Student: A tyrosine on a target helix, surrounded by the binder's aromatic rings, marks this site. The target is a TetR transcriptional regulator protein with a Firmicutes-type C-terminal domain, and the binder is a nanobody.

Target sequence: MGKNLKFVNEKHEKNYISLINKFVSKINKDIDVVLKLISIDEVYNIAKEYIKGTTIEFKELLNDSRMTNTALFIGELAYSFLIKKFAVKSISSTRNLDTDTRNFIINLLDSYATLDKQKISCA

Starting nanobody: QVQLVESGGGLVQAGGSLRLSCAVSGRTSRIYNMGWFRQAPGKEREFVAGIERLFGETYVADSAKGRFTISRDNAKNSVYLQMDSLKPEDTALYYCAAGTKFDYGITVGPEEYNYWGQGTQVTVSS

Predicted starting complex, target first:
């Protein structure tokens, strides 16, 4: 029995479904986290231009001048999951996340930590 | 608009130590890389050490490996270069630099750095 992750809103969920259909052949727990993060609407409006097949061009995305501080925070977090490298960084950073987005991210990270404990040897 | 101010240079005898500091002010939200470069008279500016923001990873040039350590204090918006076991060939003007381009890893080319300090002189006597 899996826990249902509550998306920020319906638009976020629609964006995610659009992405997951493209990544079916490459999906794993880390890629799924990446897709759930970049599908958040503030990021997705820009990130969709940088998805080429099953590749996300993070170098170009994070350098895009249209990225707000909130979008950069989310994009940088997604990049950390892509490369499996995690900095000690507080979710309560100076970037002002709205409550729904903050709750989504906290729940996503908590769910990932549970899965990571089951696969310690893969680190 | 980012400003970088170096301090901590000076005259030291070979085998001694110095700690350079770089205070960073202004718009820092898009700074992804901080680095130390040095330039001796008649030579090209060369990379000494760097630190990237996201994961705190560091790289030290081969000429300084094992002797120099770069570190960062996020609360003070400062970057430090601890220089131990100094040699006369370490004599140079040392520059702090900041880069705003995200790249995969630490950038070592001076062209990848957008902001530069005025430099602080390090002189190592034999």
């Amino acid at each position: 029995m899996g826990k249902n992750l509550k998306f920020v809103n319906e638009k976020h969920e629609k964006n995610y479904i659009s992405l997951i259909n493209k990544f079916v052949s490459k999906i794993n727990k880390d890629i799924d986290v990446v897709l759930k993060l970049i599908s958040i609407d503030e990021v997705y409006n820009i990130a969709k231009e940088y998805i080429k097949g099953t590749t996300i061009e993070f170098k170009e995305l994070l350098n895009d001048s249209r990225m707000t501080n909130t979008a950069l925070f989310i994009g940088e977090l997604a990049y950390s999951f892509l490369i499996k490298k995690f900095a000690v960084k507080s979710i309560s950073s100076t970037r002002n996340l709205d409550t729904d987005t903050r709750n989504f991210i906290i729940n996503l990270l908590d769910s990932y930590a549970t899965l990571d404990k089951q696969k310690i040897s893969c680190a | 608009q980012v400003q970088l101010v170096e301090s901590g240079g000076g005259l030291v005898q070979a085998g001694g130590s110095l700690r350079l500091s770089c205070a960073v002010s202004g718009r820092t939200s898009r700074i992804y890389n901080m680095g130390w470069f040095r330039q001796a008279p008649g030579k090209e500016r060369e990379f000494v050490a760097g630190i990237e923001r996201l994961f705190g990873e560091t790289y030290v040039a081969d000429s300084a490996k094992g002797r120099f350590t770069i570190s960062r204090d996020n609360a003070k918006n400062s970057v430090y270069l601890q220089m131990d076991s100094l040699k006369p060939e370490d004599t140079a003007l040392y520059y702090c630099a900041a880069g705003t381009k995200f790249d995969y890893g630490i950038t070592v080319g001076p062209e990848e750095y957008n902001y530069w300090g005025q430099g602080t002189q390090v002189t190592v006597s034999s």

Tutor: Every structure and effect here comes from a computer model's assessment of the interface, not from measurement. Numbering runs sequentially along each chain rather than following an antibody scheme.

Student: Binder Arg53 forms a salt bridge with target Glu76, Leu54 rests against that glutamate, and Tyr104 contacts target Lys59 and Tyr79. Tell me if Arg53→Tyr, Leu54→Ile and Tyr104→Ala compromise binding.

Tutor: Yes, predicted binding is compromised. No reliable pose emerges, so lost packing at 104 is only a possible cause.

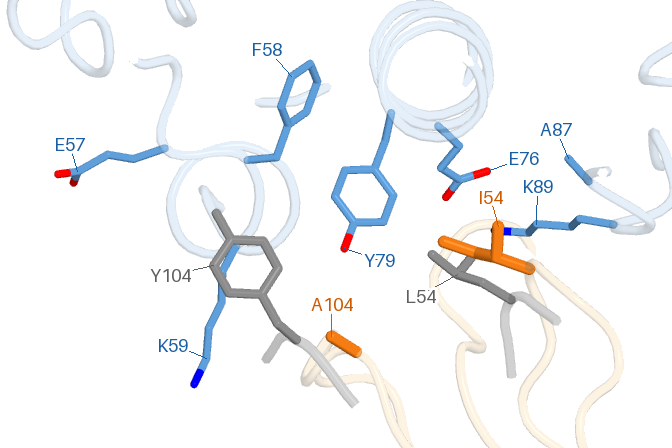
Leu54→Ile and Tyr104→Ala, with old side chains gray, new ones orange, and target residues including Lys59, Glu76 and Tyr79 blue. The close-ups each come from a single predicted structure, whose polar contacts are dashed; a bond that most other predictions lack is treated as absent in the text.

Student: Binder Ser29 grazes target Asn69, Arg30 hydrogen-bonds to target backbone, Tyr32 to target Glu76, and Asp103 pairs with target Lys59. Are Ser29→Leu, Arg30→Tyr, Tyr32→Trp and Asp103→Tyr expected to increase affinity?

Tutor: No; a large decrease is expected. Placement becomes uncertain, perhaps because bulky replacements disrupt those polar contacts.

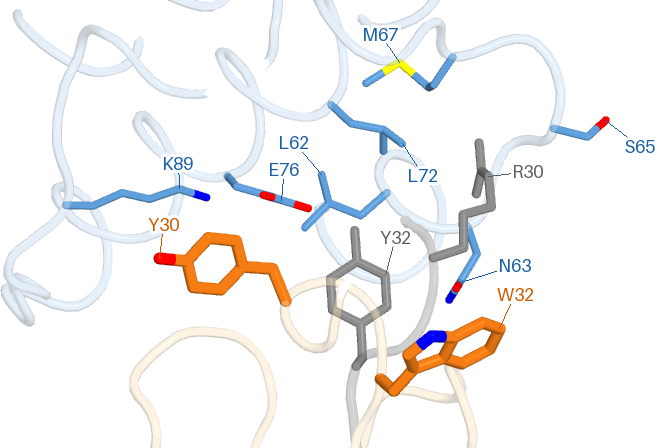
Arg30→Tyr and Tyr32→Trp, overlaid on the earlier pose, with target Leu62, Met67 and Glu76.

Student: Binder Arg30, in CDR1, bonds to the backbone of target Leu62, Asp64 and Met67. Does Arg30→Ser alone hurt binding?

Tutor: Yes, it hurts predicted binding. Serine makes no lasting contact, and is probably too short to reach the carbonyl oxygens that suit arginine's hydrogen-bond donors.

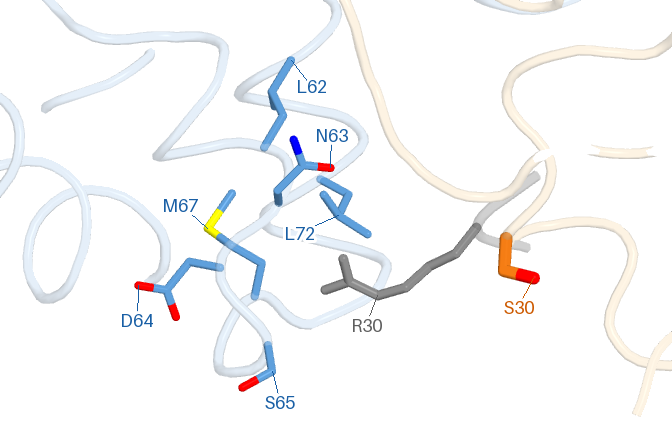
Arg30→Ser with target Leu62, Asp64 and Met67.

Student: Binder Leu54 touches target Glu76, Glu57 pairs with target Lys85, and Phe102 lies against target Lys59, Leu62 and Tyr79. Rate Leu54→Arg, Glu57→Asp and Phe102→Tyr.

Tutor: Very harmful, most likely, with no dependable pose predicted. Added polarity at 54 or 102 may spoil the packing.

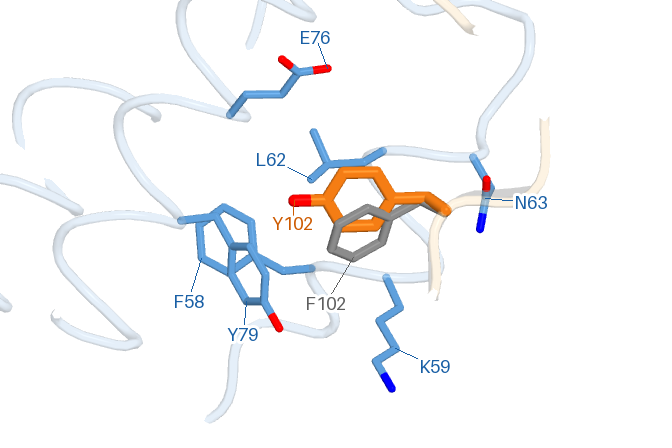
Phe102→Tyr with target Lys59, Leu62 and Tyr79.

Student: Binder Ile31 has no stable contact, Glu57 pairs with target Lys85, and Lys101 brushes target Asn63. Do Ile31→Val, Glu57→Asp and Lys101→Arg make it bind better?

Tutor: Yes, predicted binding goes up, and this becomes the working design. Asp57 keeps the salt bridge, Val31 stays unengaged, and Arg101 skims target Lys59 and Asn63. These contacts don't explain the gain.

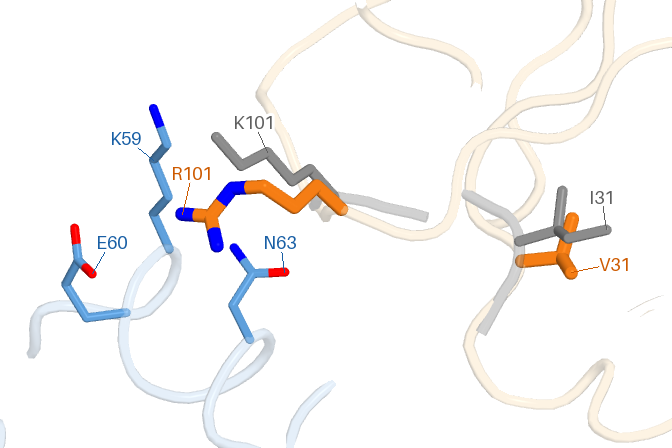
Lys101→Arg and Ile31→Val with target Lys59, Glu60 and Asn63.

Student: Binder Arg30 holds target backbone, Leu54 meets target Glu76, and Tyr104 leans on target Lys59 and Tyr79. Should I expect Arg30→Ile, Leu54→Thr and Tyr104→Ser to leave binding intact, or change it?

Tutor: Expect a change, much for the worse. The pose is unresolved, but isoleucine cannot supply arginine's side-chain hydrogen bonds, which probably contributes.

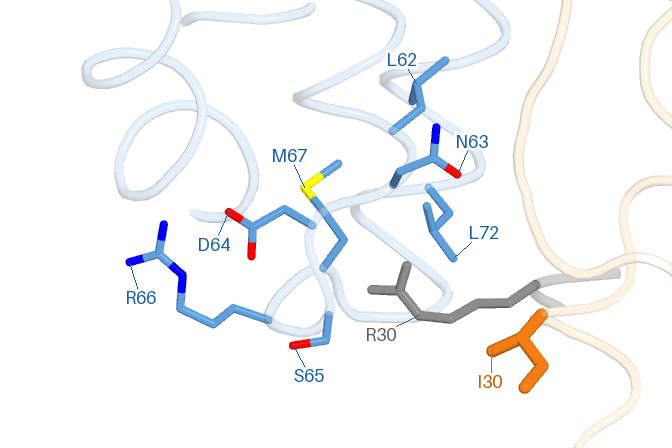
Arg30→Ile with target Leu62, Asp64 and Met67.

Student: Binder Tyr32, Asp57 and Phe102 engage target Glu76, Lys85 and Tyr79 respectively, while Thr100 grazes target Asn63. Tell me if Tyr32→Arg, Asp57→Asn, Thr100→Ser and Phe102→Arg compromise binding.

Tutor: Yes, severely, in the prediction, and no trustworthy pose remains. Losing aromatic packing and an acidic partner could both matter.

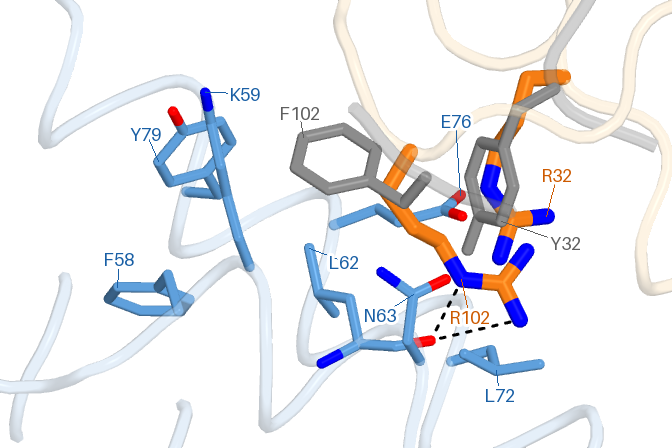
Phe102→Arg and Tyr32→Arg with target Leu62, Glu76 and Tyr79.

Student: Binder Arg53 has its salt bridge to target Glu76. Is Arg53→Leu expected to increase affinity?

Tutor: Yes, an increase is expected, and the substitution is kept. Leu53 only brushes target Val88 and Lys89, but binder Leu54 gains a backbone-to-backbone hydrogen bond with target Val88, and Phe55 gains packing against target Phe86 and Ala87. A smaller, neutral residue may let CDR2 settle against this lysine-bearing loop.

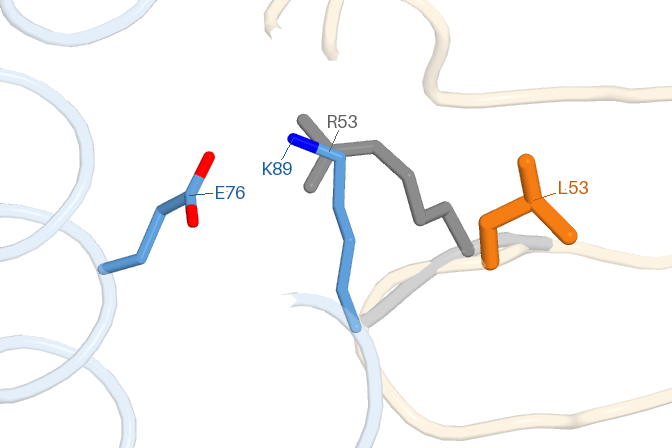
Arg53→Leu with target Glu76 and Lys89.

Student: Binder Ser29 now hydrogen-bonds to target Asn69 and Lys89, Arg30 holds target backbone, and Arg101 sits near the like-charged target Lys59. Do Ser29→Arg, Arg30→Ile and Arg101→Ser hurt binding?

Tutor: Yes, predicted binding suffers greatly, with no clear placement. Lost CDR1 hydrogen bonds plausibly outweigh any relief of repulsion.

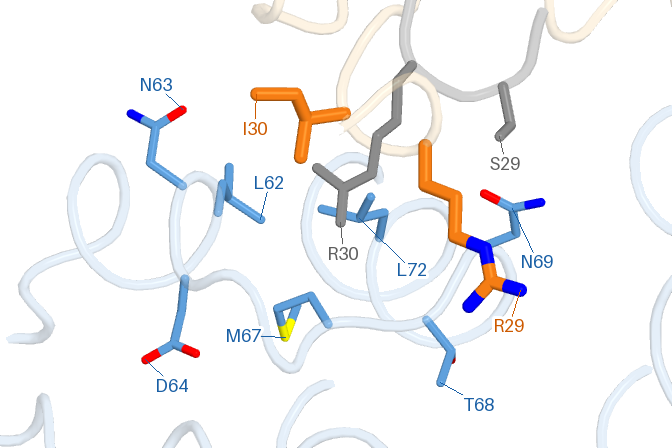
Arg30→Ile and Ser29→Arg with target Asp64, Met67 and Asn69.

Student: Binder Phe55 nestles among target Tyr79, Ile83 and Phe86, while Phe102 and Tyr104 meet target Lys59 and Tyr79. Rate Phe55→Tyr, Phe102→Leu and Tyr104→Met.

Tutor: Very harmful, by prediction. The candidate lacks a convincing pose; perhaps this largely nonpolar patch needs particular side-chain shapes.

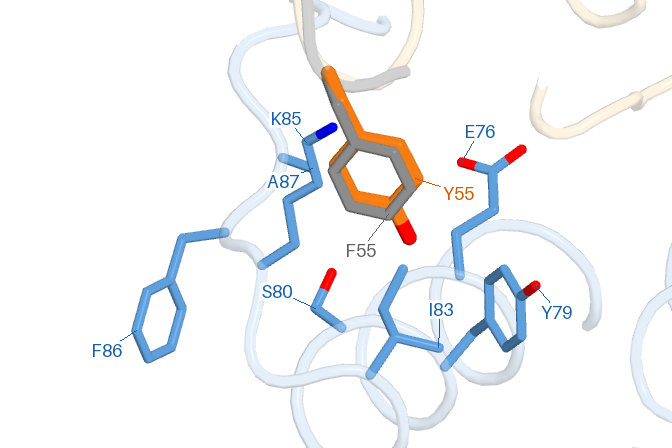
Phe55→Tyr with target Tyr79, Ile83 and Phe86.

Student: Binder Arg30 and Phe102 both contact target Leu62, and Gly56 skims target Val88. Do Arg30→Lys, Gly56→Leu and Phe102→Leu improve binding?

Tutor: No, it is predicted to bind far worse, in no reliable orientation. Lysine keeps the charge but lacks arginine's spread of donors, though either other substitution could be responsible.

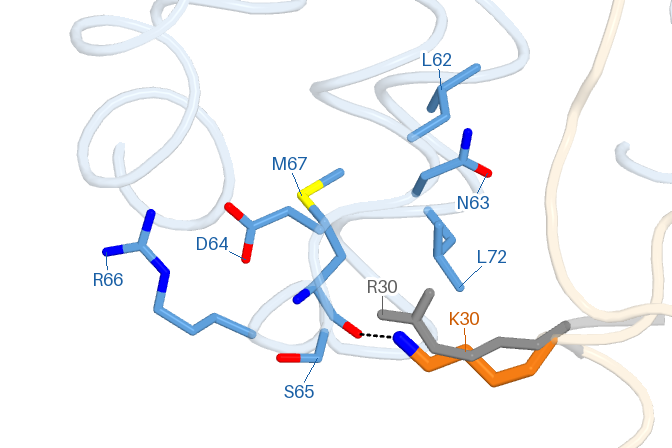
Arg30→Lys with target Leu62, Asp64 and Met67.

Student: Binder Tyr104 lies against target Lys59 and Tyr79 and bonds to that lysine's backbone; Ile106, Gly109 and Glu111 have no persistent contacts. Should Tyr104→Asp, Ile106→Val, Gly109→Arg and Glu111→Asp leave binding intact, or change it?

Tutor: Change it for the better, by prediction, and all four join the working design. Asp104 forms a salt bridge with target Lys59 and a hydrogen bond with Tyr79, while binder Arg101 no longer sits close to that lysine. Better charge matching is plausible, though no substitution is isolated.

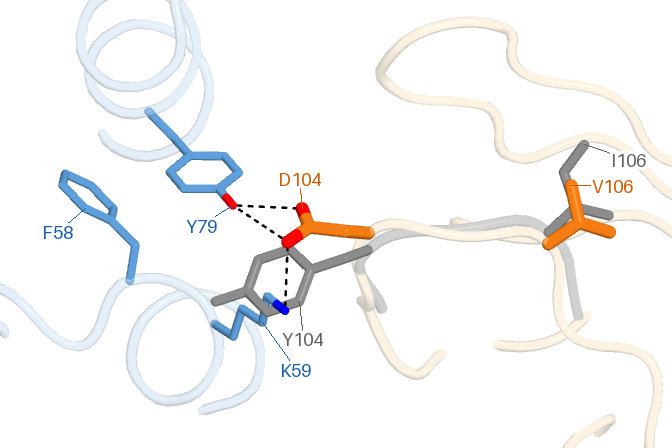
Tyr104→Asp and Ile106→Val with target Phe58, Lys59 and Tyr79.

Student: Binder Leu54 rests against target Glu76 and Lys89, its backbone bonded to Val88. Tell me if Leu54→Phe compromises binding.

Tutor: Yes, predicted binding drops sharply. Phe54 keeps those contacts and adds target Ala87; binder Arg101 gains a salt bridge with target Glu60, while Phe55 loses target Ser80. The ring may crowd its neighbour, but the contacts hardly explain so large a loss.

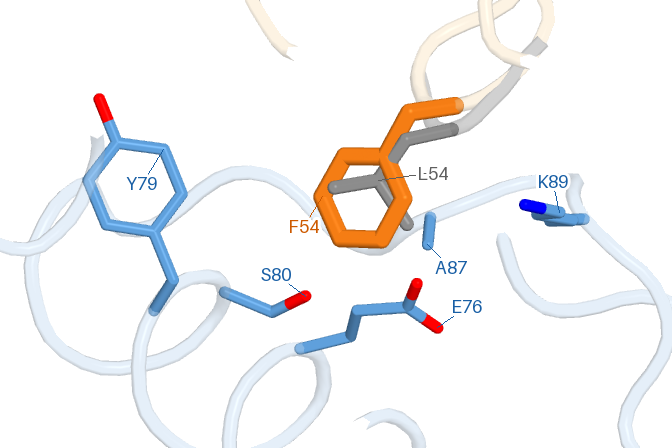
Leu54→Phe with target Glu76, Ala87 and Lys89.

Student: Binder Met34, Gly105 and Thr107 have no consistent target contact. Are Met34→Val, Gly105→Glu and Thr107→Arg expected to increase affinity?

Tutor: No; essentially no change is expected, and they aren't kept. The replacements also stay unengaged, which probably explains it, although binder Asp104 loses its packing against target Lys59.

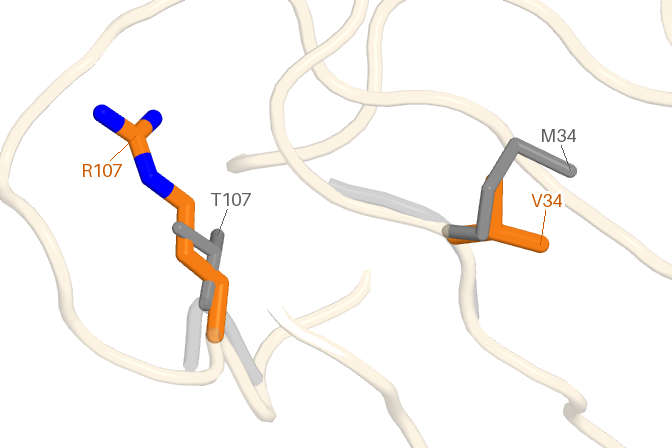
Met34→Val and Thr107→Arg, with no target residue near enough to draw.

Student: Binder Arg30 holds target backbone, while Leu54, Arg101 and Asp104 meet target Glu76, Asn63 and Lys59 respectively. Do Arg30→Tyr, Leu54→Val, Arg101→His and Asp104→Pro hurt binding?

Tutor: Yes, they badly hurt predicted binding, leaving the pose uncertain. Polar contacts are probably lost, and proline may distort CDR3.

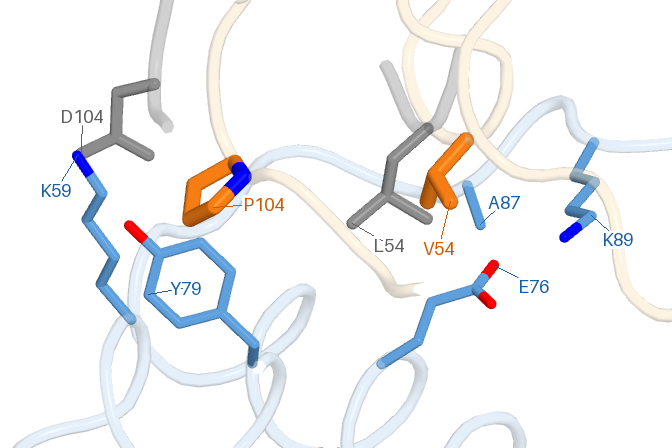
Leu54→Val and Asp104→Pro with target Lys59, Glu76 and Tyr79.

Student: From those same contacts at binder positions 30, 101 and 104, rate Arg30→Leu, Arg101→Ser and Asp104→Glu.

Tutor: Very harmful, most likely, and the predicted pose shifts. Leu30 merely grazes target Leu72, as Ser101 does target Asn63. Glu104 still bonds to target Tyr79 but loses Lys59. Losing both the backbone grip and the salt bridge could explain it.

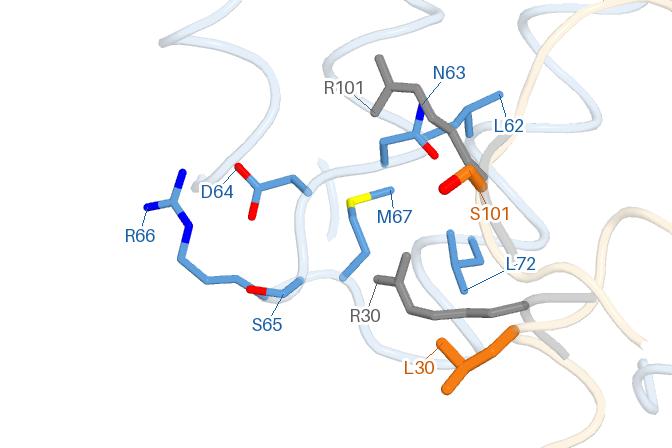
Arg30→Leu and Arg101→Ser with target Leu62, Asn63 and Leu72.

Student: Binder Arg30 bonds to target backbone and Tyr32 to target Glu76, while Phe55 and Phe102 touch target Tyr79. Do Arg30→Ser, Tyr32→Phe, Phe55→Met and Phe102→Asp make it bind better?

Tutor: No, modelled binding is far worse, without a credible pose, possibly because hydrogen-bond donors and aromatic packing disappear together.

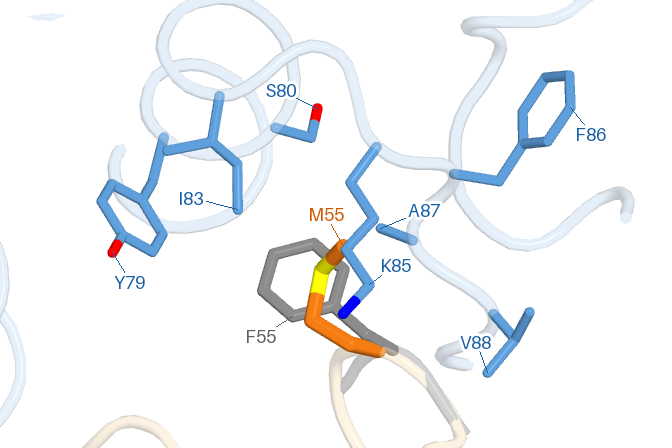
Phe55→Met, overlaid on the earlier pose, with target Tyr79, Ile83 and Phe86.

Student: Binder Ser29, Leu54, Asp57 and Asp104 contact target Asn69, Glu76, Lys85 and Lys59 respectively. Should Ser29→Val, Leu54→Phe, Asp57→Asn and Asp104→Ala leave binding intact, or change it?

Tutor: Expect a large change for the worse, with no settled pose. Phe54 is already unfavorable alone, and removing the acids probably costs their salt bridges.

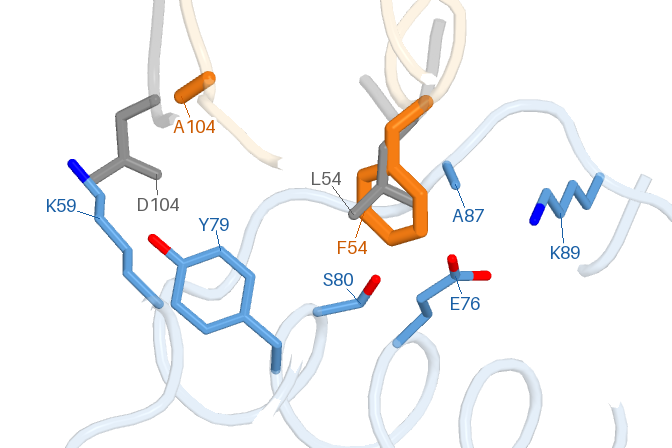
Leu54→Phe and Asp104→Ala with target Lys59, Glu76 and Tyr79.

Student: Which candidate is best overall?

Tutor: The one carrying Ile31→Val, Arg53→Leu, Glu57→Asp, Lys101→Arg, Tyr104→Asp, Ile106→Val, Gly109→Arg and Glu111→Asp. Its predicted binding is far better than the starting nanobody's, with moderate confidence in the interface.

Its sequence: QVQLVESGGGLVQAGGSLRLSCAVSGRTSRVYNMGWFRQAPGKEREFVAGIELLFGDTYVADSAKGRFTISRDNAKNSVYLQMDSLKPEDTALYYCAAGTRFDDGVTVRPDEYNYWGQGTQVTVSS

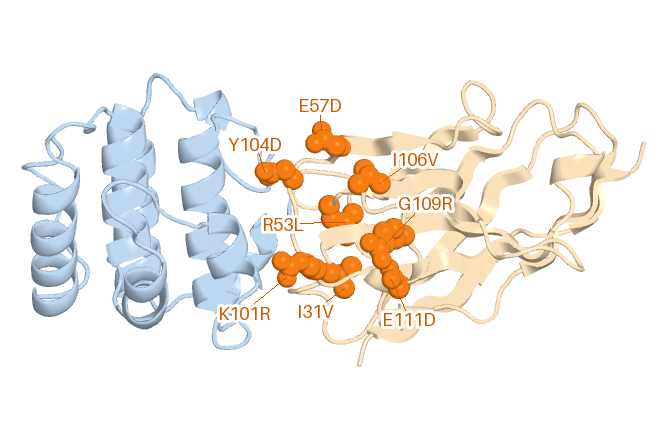
The final complex, target pale blue and binder pale orange, with side chains that differ from the start as orange spheres.

Student: What does this target want from a binder?

Tutor: The predictions favor arginine at binder position 30, reaching the backbone of target Leu62, Asp64 and Met67. They also favor leucine over arginine at 53 and over phenylalanine at 54. Single substitutions support each of these.

With less direct evidence, they favor binder Tyr32 bonding to target Glu76, and phenylalanines at 55 and 102 around target Tyr79. Aspartates suit the target's lysines, with binder 57 facing Lys85, and 103 and 104 facing Lys59. The predictions discourage replacing binder Arg30, enlarging Leu54, or stripping several aromatic or acidic contacts at once.